# Side-chain replacements in a minibinder for bacteriohemerythrin

A tryptophan sat among leucines and phenylalanines at the binding site on bacteriohemerythrin from Geoalkalibacter sp., with charged residues nearby. A helical minibinder of 69 residues was varied against this surface, each variant being made from the best design so far, called the parent. All structures were computed, and every outcome reflects a prediction rather than a measured affinity.

Target sequence: MTITAFIQWTPAYSVRNTVLDRQHQFVIEVINELYQARLHRRTALEFRAIFQKLSQYTRTHLAYEEKFLADNGYPEQEAHARLHQAMKIRIHAIEQQNETDDVDISQELFDFLKDWWLTHILEEDMRYAKYFENRSS

Starting binder: QSEMLKALQSQLENVEEINKGFKSKKVKALLKKMKKVLEEMKKNGGDDLDEARAAAYYAQKAQFELLAQ

This is the structural model for those sequences.
């Protein structure tokens, strides 16, 4: 059986920070895992496992990113942290639904990961990447 | 760098090929925007990071739109 990556990392996604890039690549891995799980109509248990992996990692990544932005003087760091708070609220809501056996969280998880990738990483995180690029030139 | 431009051009071709089966107008419009950015990127030497980011963004939006089909 061939596993096809839905998203492949390219340098265009880089925020020009090796640690943050590695953390963003984990989001890609989760998206690709979810894509394969939906394509092969995997069980609710498998979606729960994917979500638990994401939930565990999210708290660490968001905290690391917020500290990085604060330590390096990003002017919009507080606004960025508020976006992260909204993301944590969405994850908490999914966690509550995930505790119910008859709820399929696959669509909510997909929508959350889509928004995280397209809106947060490729838009909001690129704002801080561009900010630091301009200061270093 | 031509490597980044070549990777993005390959991604465009792959999404176009998949869309031939779905014939999505939304995907076609997104790919048209991507093509325009890639043309500007090529004119500017093929290594402009802002243009590469914009092209990659349109490609990703198109891929997620195809998945919704």

## Leu49Val/Ala52Met

In terms of predicted binding, Leu49Val/Ala52Met was a large step backward and was dropped. In the binder's third helix, Leu49 had grazed target Pro11, Arg16 and Glu133, and Ala52 had grazed target Ala12. The variant could not be placed reliably, which such light contacts did little to explain.

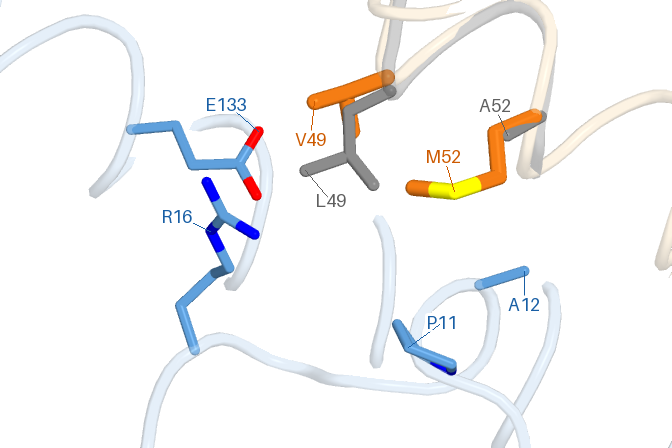
Leu49Val/Ala52Met near target Pro11, Ala12, Arg16 and Glu133, with old side chains gray, new ones orange and target residues blue. Throughout, dashed lines are the polar contacts of just the one model drawn; the description keeps to bonds found in a majority of the models.

## Gln60Glu/Leu67Arg

The Gln60Glu/Leu67Arg variant lost much of its predicted affinity and was discarded. Binder Gln60 had hydrogen-bonded to target Tyr13 and Trp117, while Leu67 had rested against target Phe6, Tyr35 and Phe110. No dependable complex emerged, perhaps because both replacements brought charge into largely nonpolar surroundings.

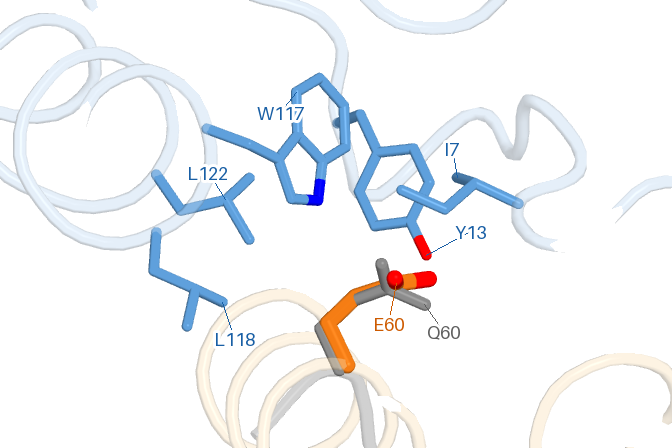
Gln60Glu, overlaid on the parent's pose, with target Ile7, Tyr13, Trp117, Leu118 and Leu122.

## Arg53Asn/Gln63Arg

With Arg53Asn/Gln63Arg applied, modelled binding weakened sharply, so the parent stayed. Binder Arg53 had lain along target Met126, hydrogen-bonded to the Ser14 backbone and formed a salt bridge with Glu133. Binder Gln63 had hydrogen-bonded to the target's Phe6 backbone. The new pose was uncertain, but asparagine lacks the reach and charge for that salt bridge.

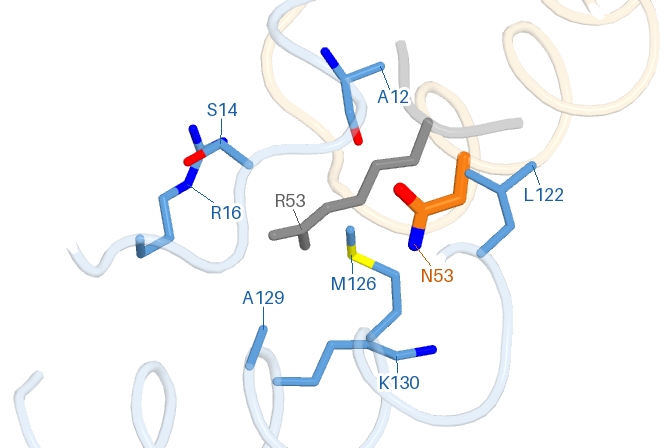
Arg53Asn with target Ser14, Arg16, Met126 and Lys130.

## Asp50Pro/Tyr57Ala

The computed outcome of Asp50Pro/Tyr57Ala was a heavy loss, and neither replacement was kept. Binder Tyr57 had covered target Leu122 and hydrogen-bonded to Glu123, while Asp50 had only brushed target Lys130. Removing the ring, or putting proline in the helix, could account for the lack of a convincing pose.

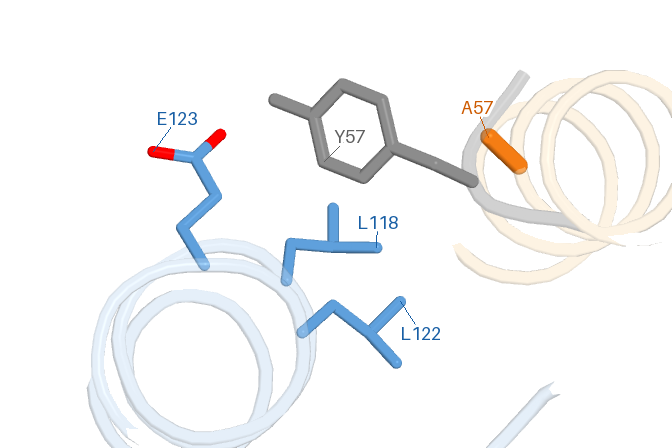
Tyr57Ala with target Leu118, Leu122 and Glu123.

## Ala7Ser/Ala56Gly

With Ala7Ser/Ala56Gly, the binder ranked above the parent in predicted binding and replaced it. In the first helix, Ala7 had made no lasting contact, whereas the serine hydroxyl hydrogen-bonded to target Thr10. Binder Gly56 touched target Tyr13 more lightly than alanine had, possibly letting the third helix settle closer. Their contributions were not separated.

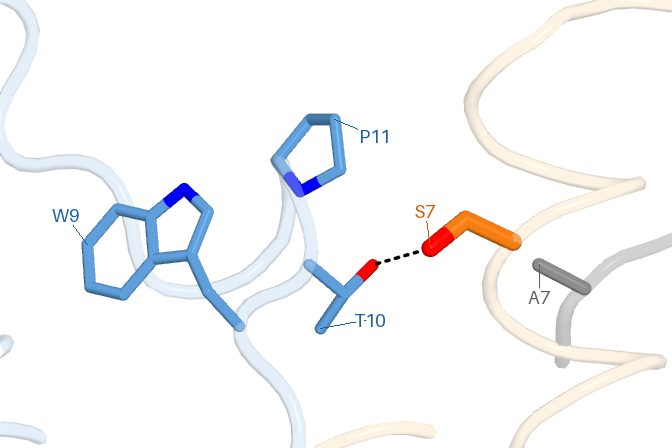
Ala7Ser with target Trp9, Thr10 and Pro11.

## Leu8Ser/Ile18Leu

The expected consequence of Leu8Ser/Ile18Leu for complex formation was a loss, and the pair was rejected. Binder Leu8 had skimmed target Thr10 and Ala12, and Ile18 had leaned on target Phe6. Neither new residue held a contact, and binder Ser7 lost its hydrogen bond, suggesting that the first helix had loosened.

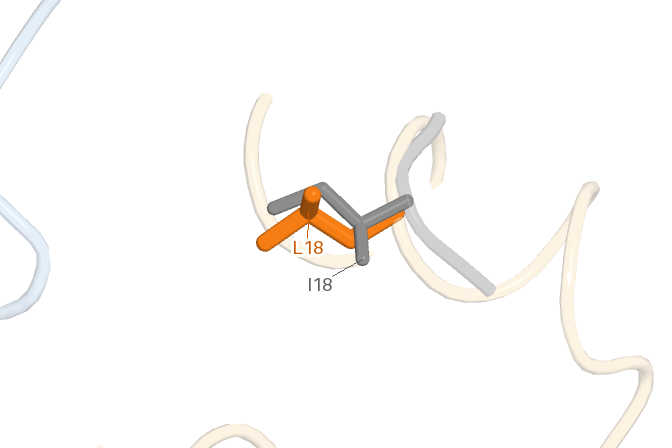
Ile18Leu, with the parent overlaid on the variant's pose and no target residue near enough to draw.

## Gln11Met/Arg53Trp

For predicted binding, Gln11Met/Arg53Trp was a major setback and went no further. Binder Gln11 had hydrogen-bonded to target Tyr13 and the Gln8 backbone, but methionine found no stable partner. Binder Trp53 spread over target Leu122, Glu123 and Met126 and bonded to the Leu122 backbone, yet gave up the Glu133 salt bridge. Binder Ser7 also let go of target Thr10. Added bulk apparently could not repay these polar losses.

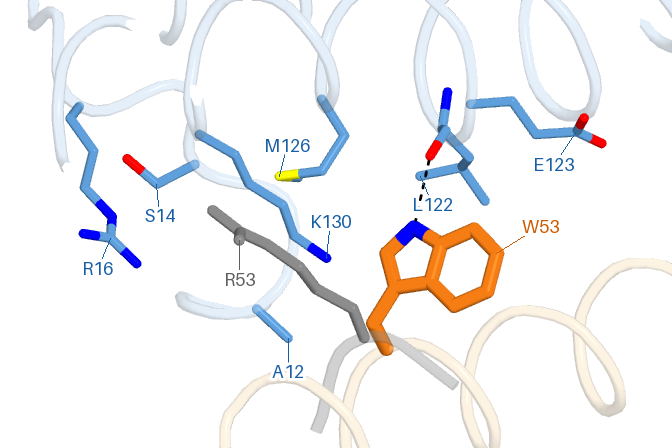
Arg53Trp with target Arg16, Leu122, Glu123 and Met126.

## Lys61Tyr/Gln63Ala

The Lys61Tyr/Gln63Ala variant lost predicted affinity and was set aside. Binder Lys61 had lain against target Leu118, whereas tyrosine merely grazed Leu118 and Lys114. Binder Ala63 still met target Phe6 and Ile7 but lacked the amide that had bonded to the Phe6 backbone. A new hydrogen bond from the binder's Gly56 backbone to target Tyr13 seemingly did not compensate.

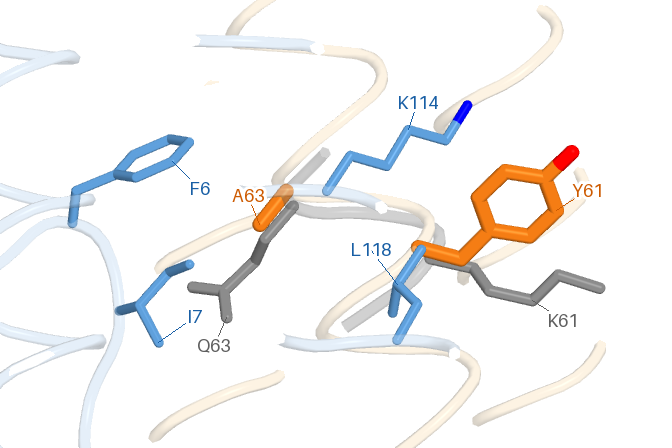
Lys61Tyr/Gln63Ala with target Phe6, Ile7, Lys114 and Leu118.

## Leu8Thr/Phe64Tyr

When Leu8Thr/Phe64Tyr was applied, computed binding fell steeply, and the parent remained. Binder Phe64 had nestled among target Ile31, Phe110, Leu113, Lys114, Trp117 and Leu118, while Leu8 made only glancing contact. No trustworthy pose was found. Burying a hydroxyl in that hydrophobic pocket was a plausible cause, though it was not tested alone.

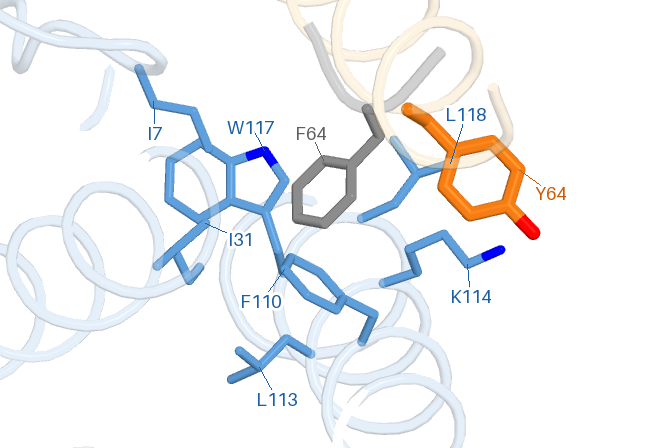
Phe64Tyr with target Ile31, Phe110, Leu113, Trp117 and Leu118.

## Asp50Asn/Leu67Met

The predicted outcome of Asp50Asn/Leu67Met was an improvement, and both replacements were carried forward. Binder Met67 kept leucine's contacts with target Phe6, Leu34, Tyr35 and Phe110 and also reached Arg38, as its longer, flexible chain might allow. Binder Asn50 gave up the salt bridge that Asp50 had made with target Lys130 in this parent, and binder Leu8 settled against target Ala12.

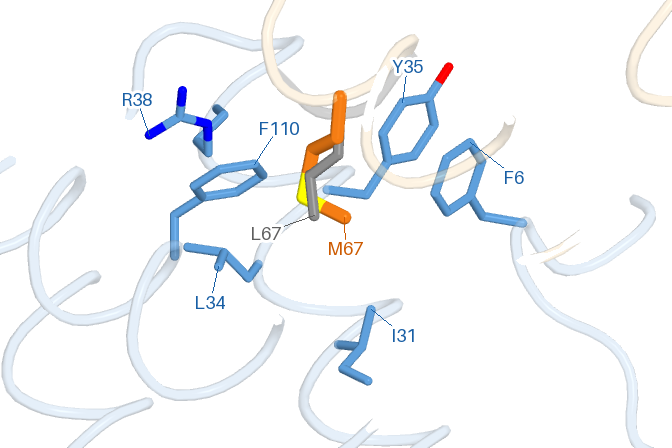
Leu67Met with target Phe6, Leu34, Tyr35, Arg38 and Phe110.

## Leu8Ile/Arg53Leu

With Leu8Ile/Arg53Leu, the binder was predicted to rank far below the parent and was abandoned. Binder Leu53 still touched target Met126 but lost the bonds to Ser14 and Glu133. Binder Ile8 no longer met target Ala12, and neighboring Met4, Ser7 and Gln11 also lost contacts. All three replacements of Arg53 had fared badly, pointing to a need for its length and charge, although each came with a second change.

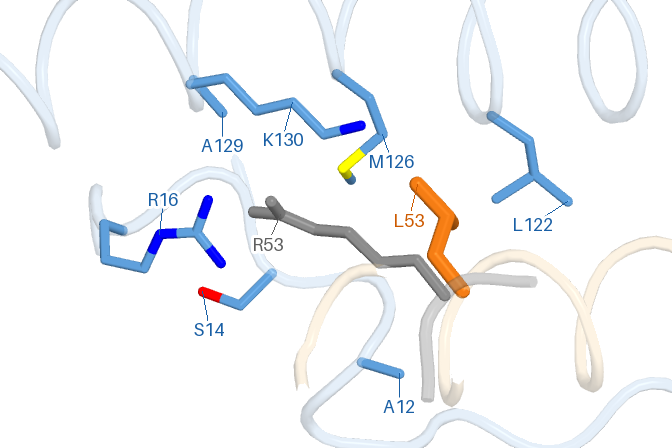
Arg53Leu with target Ser14, Arg16, Met126 and Lys130.

## Ile18Lys/Gln60Ala

For modelled complex formation, Ile18Lys/Gln60Ala brought a gain and became the parent. Binder Lys18 rested on target Phe6, as isoleucine had. Binder Ala60 surrendered glutamine's hydrogen bonds and only skimmed target Tyr13, Trp117, Leu118 and Leu122. Target Tyr13 lost its bond to binder Gln11 but gained one to the Gly56 backbone. A small side chain may have seated the helix better, or avoided the cost of burying an amide.

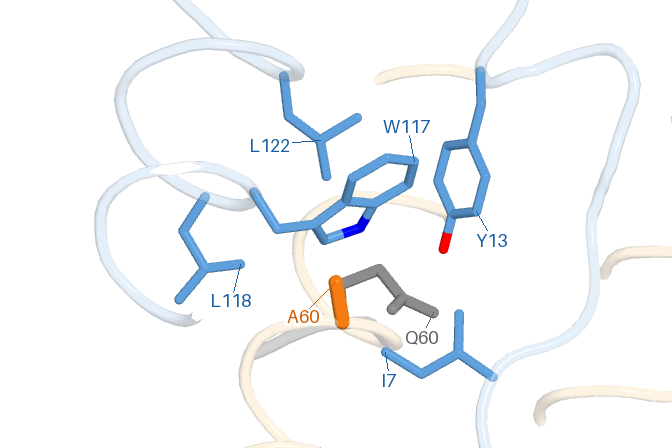
Gln60Ala with target Ile7, Tyr13, Trp117, Leu118 and Leu122.

## Leu8Phe/Ala60Pro

In predicted binding, Leu8Phe/Ala60Pro was a long step backward and was not retained. Binder Phe8 added target Thr10 to leucine's contact with Ala12, and Pro60 pressed more firmly than alanine on target Trp117 and Leu118. However, binder Ser7 and Gln11 lost their hydrogen bonds to target Thr10 and Gln8. Proline may have distorted the third helix, or phenylalanine displaced the first.

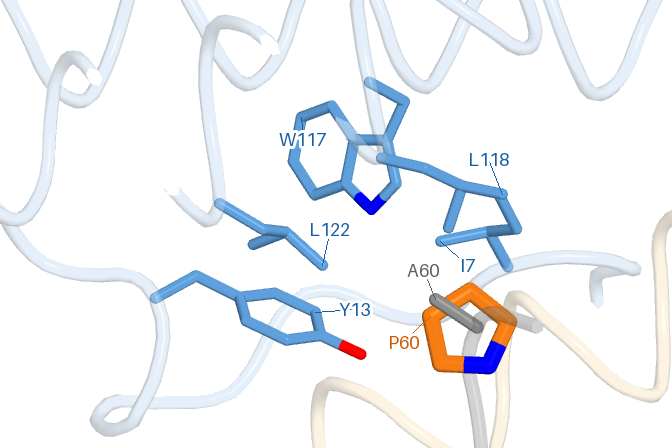
Ala60Pro with target Tyr13, Trp117, Leu118 and Leu122.

## Lys18Ile

The Lys18Ile variant gained predicted affinity and was adopted. Both side chains touched target Phe6, but nonpolar isoleucine presumably suited the ring better. Elsewhere the contacts shifted both ways: binder Leu8 and Leu49 gained packing, while Arg53 lost its bond to target Ser14 and approached the like-charged Arg16. Because this reversion left Gln60Ala as the only difference from the Asp50Asn/Leu67Met parent, it showed that alanine was itself favored.

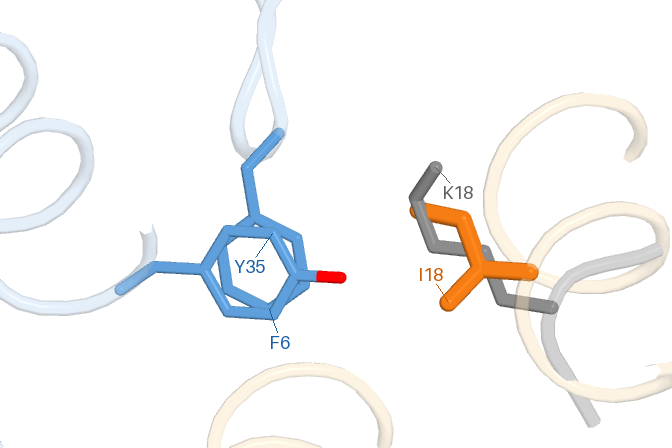
Lys18Ile with target Phe6 and Tyr35.

## Gln1Ser/Asn50Asp

With Gln1Ser/Asn50Asp applied, predicted binding was essentially unchanged, and the parent was kept. Neither residue at binder position 1 engaged the target. Binder Asp50 restored the salt bridge to target Lys130, perhaps too exposed to solvent to matter. This suggested that Leu67Met had supplied the earlier gain.

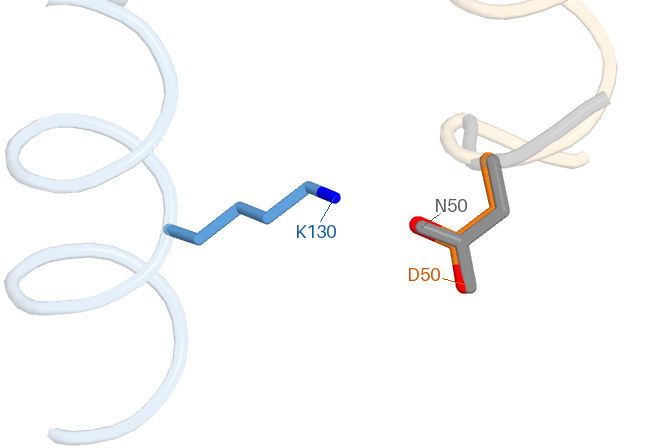
Asn50Asp with target Lys130.

## Asn14Glu

The computed outcome of Asn14Glu was a loss, so asparagine stayed. Binder Asn14 had touched target Thr4 and hydrogen-bonded to the backbone of Ala5 and Phe6. Glutamate, longer and unable to donate hydrogen bonds, met only target Ile3. Binder Leu8, Ser10 and Gln11 also lost contacts, suggesting that the amide had anchored the first helix to this target loop.

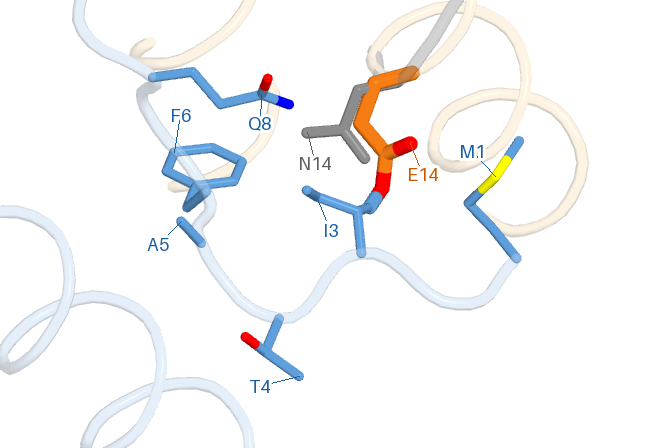
Asn14Glu with target Ile3, Thr4, Ala5, Phe6 and Gln8.

## What the target favored

The best design was the one left by Lys18Ile, carrying Ala7Ser/Asp50Asn/Ala56Gly/Gln60Ala/Leu67Met relative to the start. Its predicted binding was far better, and its interface was modelled with confidence.

Final binder: QSEMLKSLQSQLENVEEINKGFKSKKVKALLKKMKKVLEEMKKNGGDDLNEARAAGYYAAKAQFELMAQ

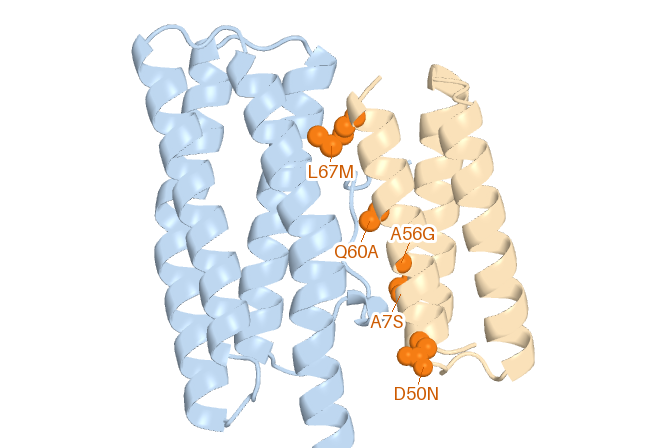
The final complex, with the target pale blue, the binder pale orange and side chains differing from the start as orange spheres.

In the binder's third helix, the predictions favored Phe64 in the pocket beside target Trp117, flexible Met67 near target Phe110, and small residues at 56 and 60 facing target Tyr13. Around these, they favored Tyr57 at target Leu122 and Glu123, Arg53 reaching target Glu133, and the Gln63 amide at the target's Phe6 backbone. Charge at binder position 50 seemed to matter little.

In the first helix, they favored hydrogen-bonding Ser7, Gln11 and Asn14 along the target's N-terminal stretch, supported by nonpolar Leu8 and Ile18.

They disfavored glutamate at binder position 14 and, on evidence from paired replacements, charge at 60 or 67, a hydroxyl on Phe64, proline in the third helix and any tested substitute for Arg53.